A nanobody against 4-coumarate--CoA ligase

The starting design was a nanobody set against a fragment of 4-coumarate--CoA ligase from flowering plants, meeting it with all three CDRs and part of its framework. All structures and binding effects here came from computation, not measurement. Numbering runs sequentially along each chain, without an antibody scheme.

Target: FVVDRLKELIKYKAYQQVAPVELELILQSLPEIFDAAVMPYPHEEAGEIPMALVVRQPGSKITEAQIMEHVAKQVAPYKKVRKVLFIDSIPRSPAGKILRRQLSSHLSRL

Starting nanobody: QVQLQESGGGLVQAGGSLRLSCAASGNIVSLFRMGWYRQAPGKEREFVAAILSNGIINYADSVKGRFTISRDNAKNTVYLQMNSLKPEDTAVYYCASTRNGYWGQGTQVTVSS

Folding the sequences together gives this model.
């Protein structure tokens, strides 16, 4: 169980690890957000940075900047969400687990 | 395929109370974010309340202190207790899940002055 969670860590600058679940809970607590996932995004200097994939509530006008600021207020600087993409849905298993491979596959087409 | 069925709407006088129910056809209430939304005639659908799978609860500012979302995981059902109702709360109320964004037919709530 713990081993699988360790595989999901975002490795910012080799020595700093970011758990996607921590950031996902912060994002999902926003009333303007319907659903959210966090995944590693390749970065030339940091290796990986946290990227948020956000499904907005109907009628929400929340921006990438507002989302990033909301997270930045609550985490250490290395945990900041540094990229946001808006998407229509987040694929999940019947048990509620984010299907990260399917999510990565869809993003490769952007 | 999961289906959501809203019930408990009706006509109520201002200051009154109603309790809405959202019954899910699958075992999803403990596993997914469940939420209530509403749409008044001529307006966009808006967020009302949500309960996350881990139990964290969010409310829209307009309903805080008056509405309470809750769930019964054994019955696979989500509730919205609506107190101190106002004419502005008049709308069709919808239940939604992050399982796949399902929107039912909704349940009408009408608050008379």
């Amino acid at each position: 169980f713990v081993v699988d969670r360790l595989k999901e860590l975002i490795k910012y600058k080799a020595y700093q690890q970011v758990a996607p679940v921590e950031l996902e809970l912060i994002l999902q607590s926003l009333p303007e957000i319907f659903d959210a996932a966090v995944m590693p995004y390749p970065h030339e200097e940091a290796g990986e940075i946290p990227m948020a994939l956000v499904v907005r509530q109907p009628g929400s006008k929340i921006t990438e900047a507002q989302i990033m600021e909301h997270v930045a207020k609550q985490v250490a600087p290395y945990k900041k969400v540094r990229k946001v993409l808006f998407i229509d849905s987040i694929p999940r298993s019947p048990a509620g687990k984010i299907l990260r491979r399917q999510l990565s596959s869809h993003l490769s087409r952007l | 395929q999961v289906q959501l069925q809203e019930s408990g709407g009706g006509l109520v006088q201002a200051g009154g109370s109603l309790r809405l129910s959202c019954a899910a056809s699958g075992n999803i209430v403990s596993l997914f974010r469940m939420g209530w939304y509403r749409q008044a005639p001529g307006k966009e659908r808006e967020f009302v309340a949500a309960i996350l799978s881990n139990g964290i609860i969010n409310y829209a500012d307009s309903v805080k202190g008056r509405f309470t979302i809750s769930r019964d995981n054994a019955k696979n059902t989500v509730y919205l207790q609506m107190n101190s109702l106002k004419p502005e709360d008049t709308a069709v109320y919808y239940c939604a899940s992050t399982r796949n964004g399902y929107w039912g037919q909704g349940t009408q709530v009408t608050v008379s002055s």

The binder's Arg33, Tyr37 and Thr98 gathered around target Phe34, on a strand. Its Leu31 and Phe32 lay against the target loop from Arg92 to Gly96, Leu52 and Asn58 met helical target Gln28 and Ser29, and framework Tyr37, Phe47 and Trp103 covered target Pro31, Gln57 and Pro58. Each round modified the template, meaning the best design so far, and was compared with it.

Round 1. Leu31Tyr + Arg99Tyr replaced a CDR1 leucine resting on target Ala95 and a CDR3 arginine grazing target Pro94. The variant ranked worse and was dropped. It could not be placed reliably on the target, so no contacts explained the loss.

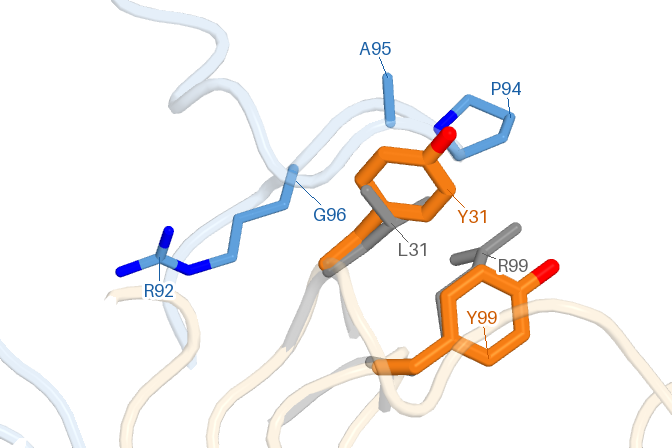
Leu31Tyr + Arg99Tyr near target Arg92, Pro94 and Ala95, with old side chains gray, new ones orange and target residues blue. Each close-up shows one of several predicted models, with close polar atoms joined by dashes; the description keeps to bonds found in a majority of the models.

Round 2. Leu31Arg + Ala96Gly put a charge at the contact with target Ala95 and removed a CDR3 methyl bordering target Phe34. Predicted affinity decreased, and the binding mode was uncertain. Arginine may have suited that nonpolar spot poorly, or glycine may have loosened the base of CDR3.

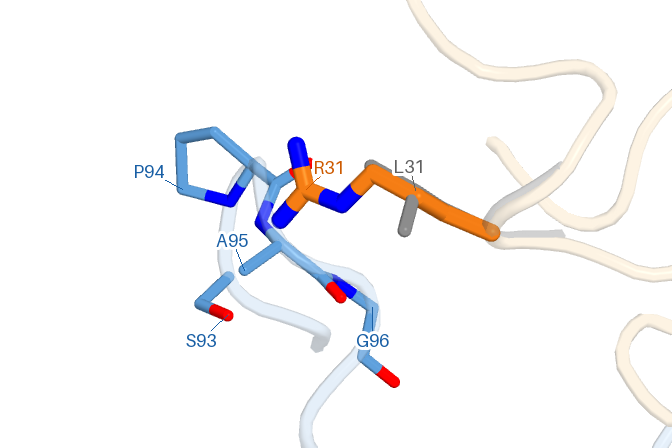
Leu31Arg, overlaid on the template's pose, near target Pro94 and Ala95.

Round 3. Arg33Asn + Thr98Asn + Arg99Tyr altered the center. Arg33 had packed against target Phe34 and hydrogen-bonded to its backbone, Thr98 had touched target Phe34 and Asp35, and Arg99 had skimmed target Pro94. Computed binding went up, and this became the template. Asn33 kept both interactions, Asn98 added a hydrogen bond to target Asp35, and Tyr99 settled on target Pro94. An amide beside a carboxylate and a ring against proline plausibly outweighed the contacts lost by Phe47 with target Pro31 and by Asn58 with target Ser29.

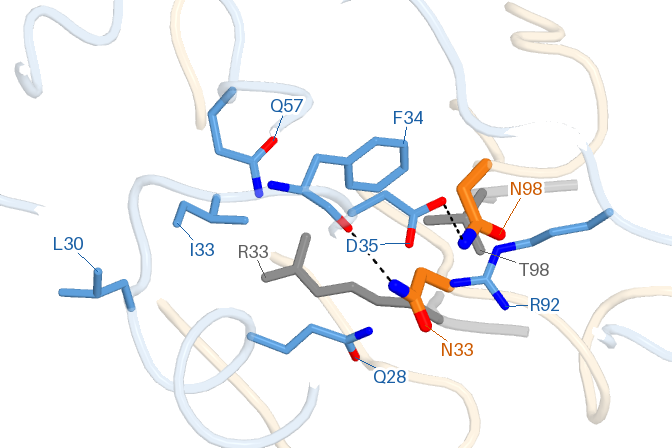
Thr98Asn + Arg33Asn around target Phe34 and Asp35.

Round 4. Phe32His + Asn58Trp exchanged a CDR1 ring lying on target Arg92, Pro94 and Gly96, and a CDR2 amide now against target Pro31. The pair ranked better and was carried forward. His32 kept the packing and hydrogen-bonded to the backbone of target Ser93, Pro94 and Gly96, which phenylalanine's side chain cannot do. The broad Trp58 ring spanned target Ser29 and Pro31, while Tyr99 reached target Arg92. Either change could have supplied the gain.

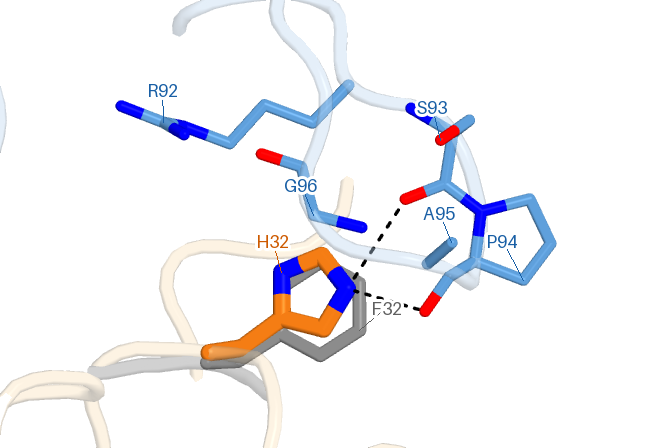
Phe32His beside target Arg92, Ser93, Pro94 and Gly96.

Round 5. Asn33Trp + Trp58Met enlarged the residue bonded to the backbone of target Phe34 and removed the ring over target Ser29 and Pro31. Predicted affinity decreased sharply, leaving the template unchanged. No dependable pose emerged, but crowding at binder position 33 and thinner coverage at 58 were both possible.

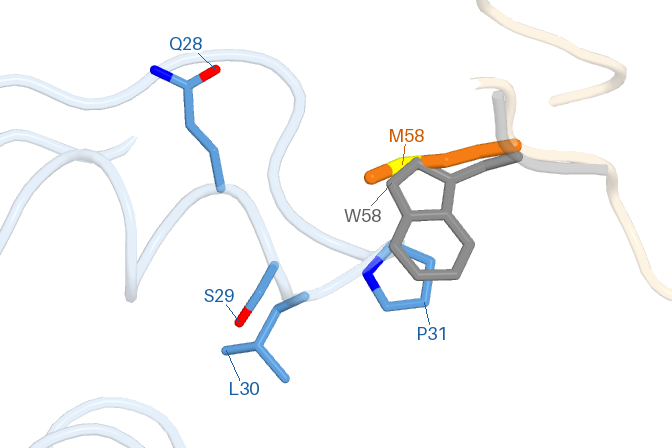
Trp58Met, overlaid on the template's pose, near target Ser29 and Pro31.

Round 6. Asn33Leu + Trp58Asn revisited those contacts with target Phe34, Ser29 and Pro31. This variant ranked far worse, its position unresolved. Leucine is close to asparagine in size, so lost polarity may have mattered, as may the missing tryptophan.

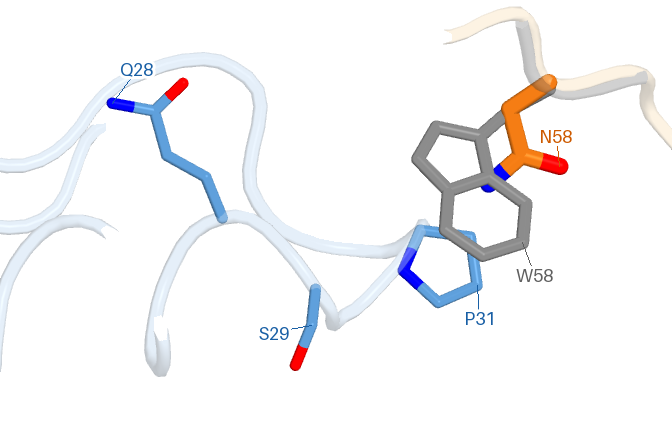
Trp58Asn, overlaid on the template's pose, near target Ser29 and Pro31.

Round 7. Tyr99Phe + Asn100Thr took the hydroxyl from the ring lying along target Arg92, Ser93 and Pro94, and replaced a neighbor just brushing target Arg92. Computed binding went down steeply. With no trustworthy complex, the cost of such modest changes went unexplained.

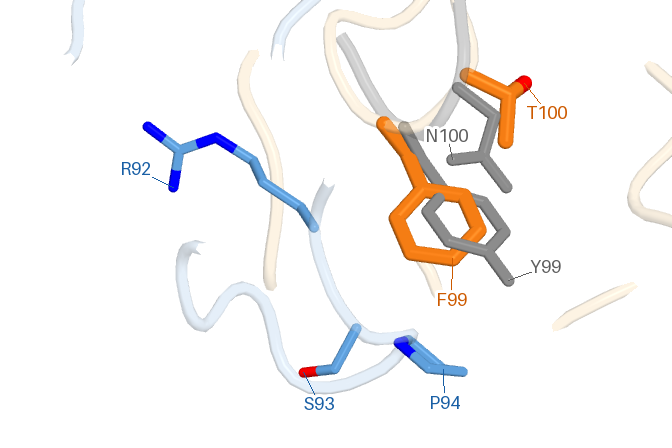
Tyr99Phe + Asn100Thr, overlaid on the template's pose, along target Arg92, Ser93 and Pro94.

Round 8. Gly35Phe + Ser97Ala changed two small binder residues at the edge of target Phe34. The combination was computed to be strongly unfavorable and gave no clear binding mode. A phenyl ring may not have fitted where glycine sat, though the lost serine hydroxyl could also have counted.

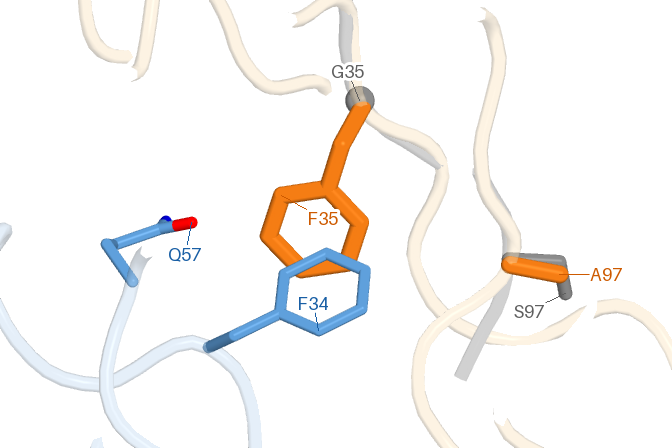
Gly35Phe + Ser97Ala, overlaid on the template's pose, near target Phe34 and Gln57.

Round 9. Ala50Pro + Ile56Thr involved CDR2, where Ala50 lightly touched target Gln57 and Ile56 had no lasting contact. Predicted affinity increased, giving a new template. Pro50 remained marginal to target Gln57 and Thr56 made no stable contact, so the interface offered no explanation. Proline perhaps stiffened CDR2.

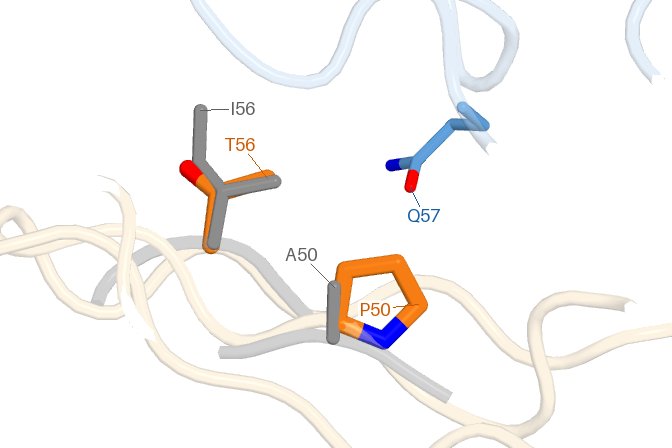
Ala50Pro + Ile56Thr with target Gln57.

Round 10. Asn33His + Met34Asn + Ser97Val replaced the amide now hydrogen-bonded to target Gln28 and the backbone of target Phe34, plus two residues skirting that phenylalanine. The variant ranked far worse and could not be positioned with confidence. Histidine may have missed the amide's geometry, or losing the usually buried Met34 may have unsettled the nanobody.

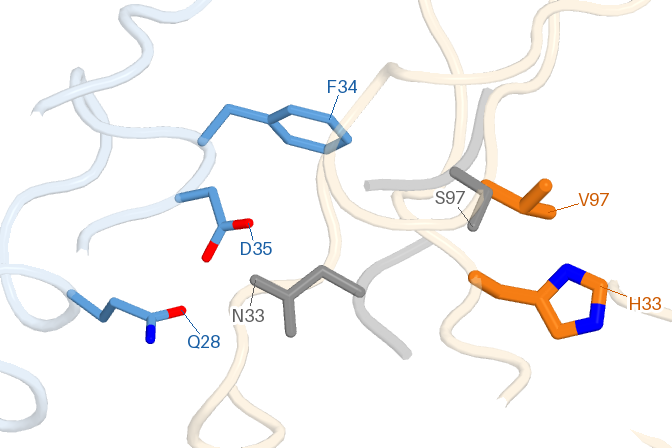
Asn33His + Ser97Val, overlaid on the template's pose, near target Gln28, Phe34 and Asp35.

Round 11. Asn27Thr + Ile28Trp + Tyr99Phe changed two CDR1 residues grazing target Pro94 and the tyrosine along target Arg92 to Pro94. Together they were expected to reduce affinity greatly. Phe99 kept the packing, and Thr27 and Asn100 gained hydrogen bonds to the backbone of target Pro94 and Arg92, respectively. However, Trp28 found no steady partner and His32 lost its bond to target Ser93. The drop shared with round 7 suggested, without proving, that the tyrosine hydroxyl mattered.

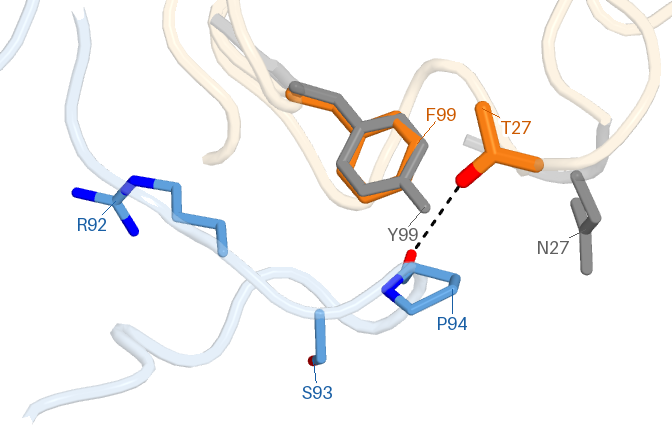
Tyr99Phe + Asn27Thr beside target Arg92, Ser93 and Pro94.

Round 12. Leu31Ile + Tyr99Asp reshaped the contact with target Ala95 and swapped the ring on target Arg92 to Pro94 for an acid. Computed binding went far down, with no credible pose. Any attraction to target Arg92 apparently did not make up for the lost ring or the altered branching at binder position 31.

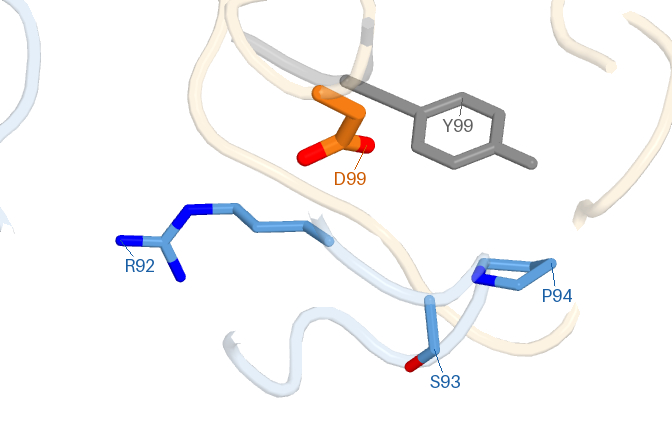
Tyr99Asp, overlaid on the template's pose, near target Arg92, Ser93 and Pro94.

Round 13. Leu31Tyr + Asn100Arg replaced the leucine on target Ala95 and an asparagine on the fringe of target Ser89 and Arg92. The pair was computed to be favorable and became the template. Tyr31 still packed on target Ala95, perhaps covering it more broadly, while Arg100 only grazed target Ser89. Both tyrosines from round 1 were now present, so their effect seemed to depend on the surrounding sequence.

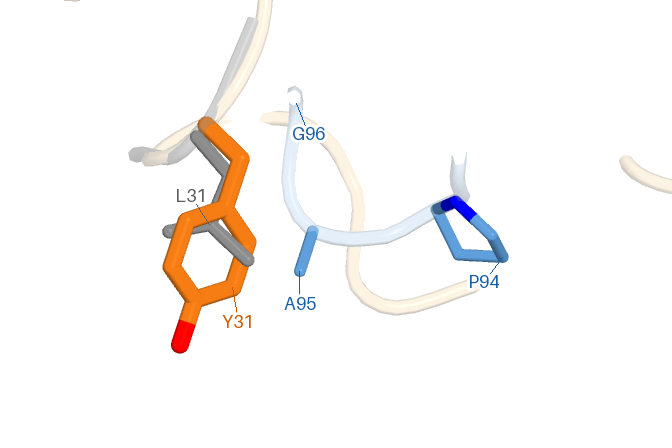
Leu31Tyr beside target Pro94, Ala95 and Gly96.

Round 14. Met34Trp + Trp58Tyr enlarged a residue scarcely touching target Phe34 and shrank the ring on target Ser29 and Pro31. Predicted affinity decreased markedly. Yet Tyr58 kept the packing and added hydrogen bonds to the backbone of target Gln28 and Ser29, and Trp34 stayed peripheral. Contacts did not explain the loss; Trp34 may have strained the nanobody's core.

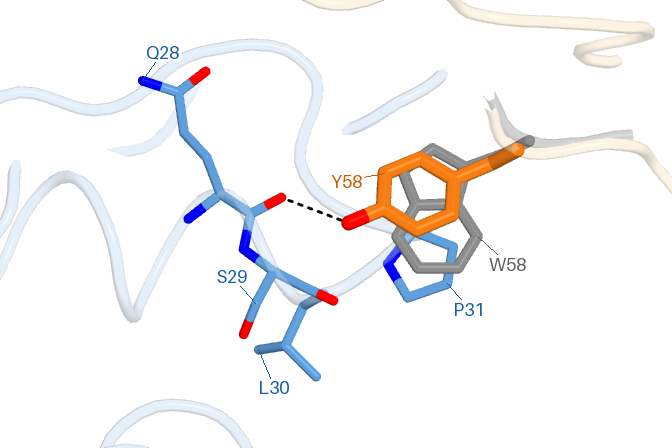
Trp58Tyr near target Gln28, Ser29 and Pro31.

Round 15. His32Phe + Asn33Trp + Trp58Asn removed the histidine bonded to the backbone of target Ser93 and Pro94, the amide bridging target Gln28 and Phe34, and the ring over target Ser29 and Pro31. The result ranked far worse, without a reliable pose. Disturbing three anchors at once was the likely reason.

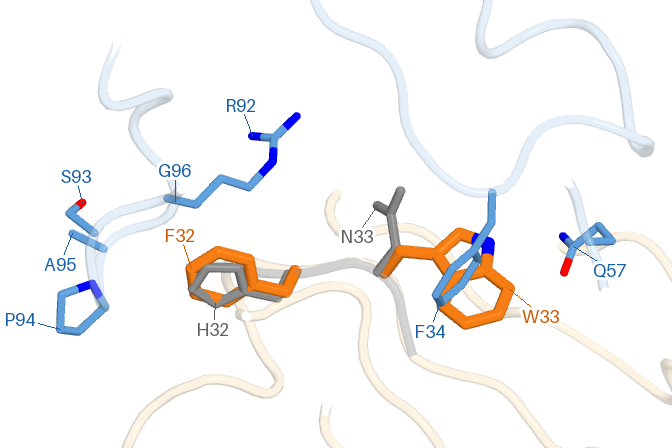
His32Phe + Asn33Trp, overlaid on the template's pose, near target Phe34, Ser93 and Pro94.

Round 16. Tyr99Trp + Arg100Asn enlarged the ring along target Arg92 to Pro94 and reverted the arginine skimming target Ser89. Computed binding went down, and the template stood. Trp99 kept the packing and hydrogen-bonded to the backbone of target Arg92, while Asn100 remained marginal, so the contacts did not account for the decline.

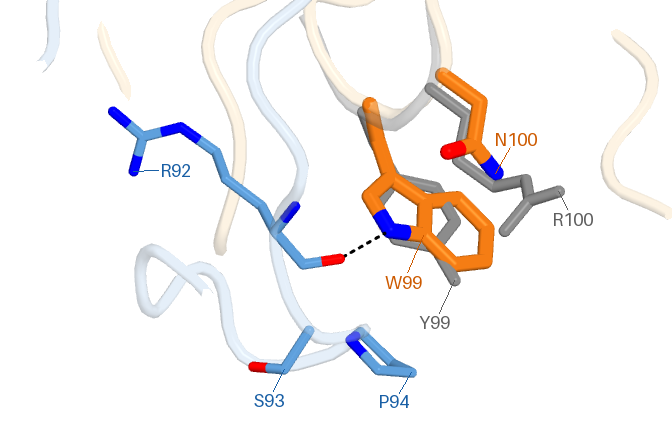
Tyr99Trp + Arg100Asn along target Arg92, Ser93 and Pro94.

The best design came from round 13 and included the changes from rounds 3, 4 and 9. It ranked far better than the start, with a moderately confident predicted interface.

Final nanobody: QVQLQESGGGLVQAGGSLRLSCAASGNIVSYHNMGWYRQAPGKEREFVAPILSNGTIWYADSVKGRFTISRDNAKNTVYLQMNSLKPEDTAVYYCASNYRGYWGQGTQVTVSS

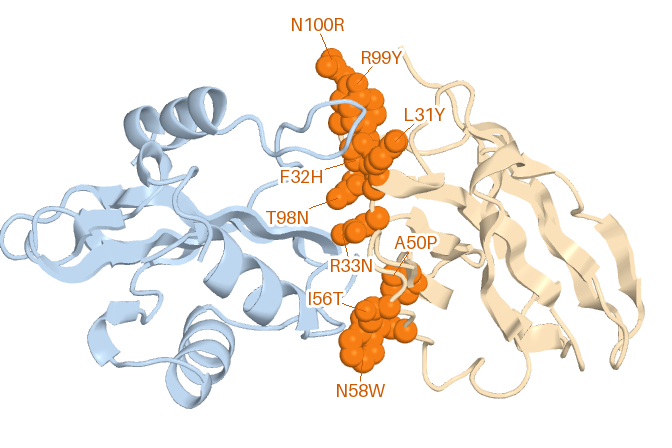
The final complex, with the target pale blue, the binder pale orange and side chains differing from the start as orange spheres.

Since changes always came in groups, single-position preferences remained inferences. Along the target's Arg92 to Ala95 loop, the predictions favored rings with polar groups: binder Tyr31 on Ala95, His32 bonding to the backbone, and Tyr99 along Arg92 to Pro94. At the center they favored compact amides, with binder Asn33 bridging target Gln28 and Phe34 and binder Asn98 bonding to target Asp35. Binder Trp58 supplied a broad face for target Ser29 and Pro31, while binder Tyr37, Phe47, Pro50 and Trp103 covered the patch of target Phe34, Gln57 and Pro58.

The predictions argued against replacing binder Asn33, Trp58 or Tyr99, and against disturbing binder Met34, Gly35 and Ser97 next to target Phe34. Extra hydrogen bonds did not by themselves raise predicted affinity.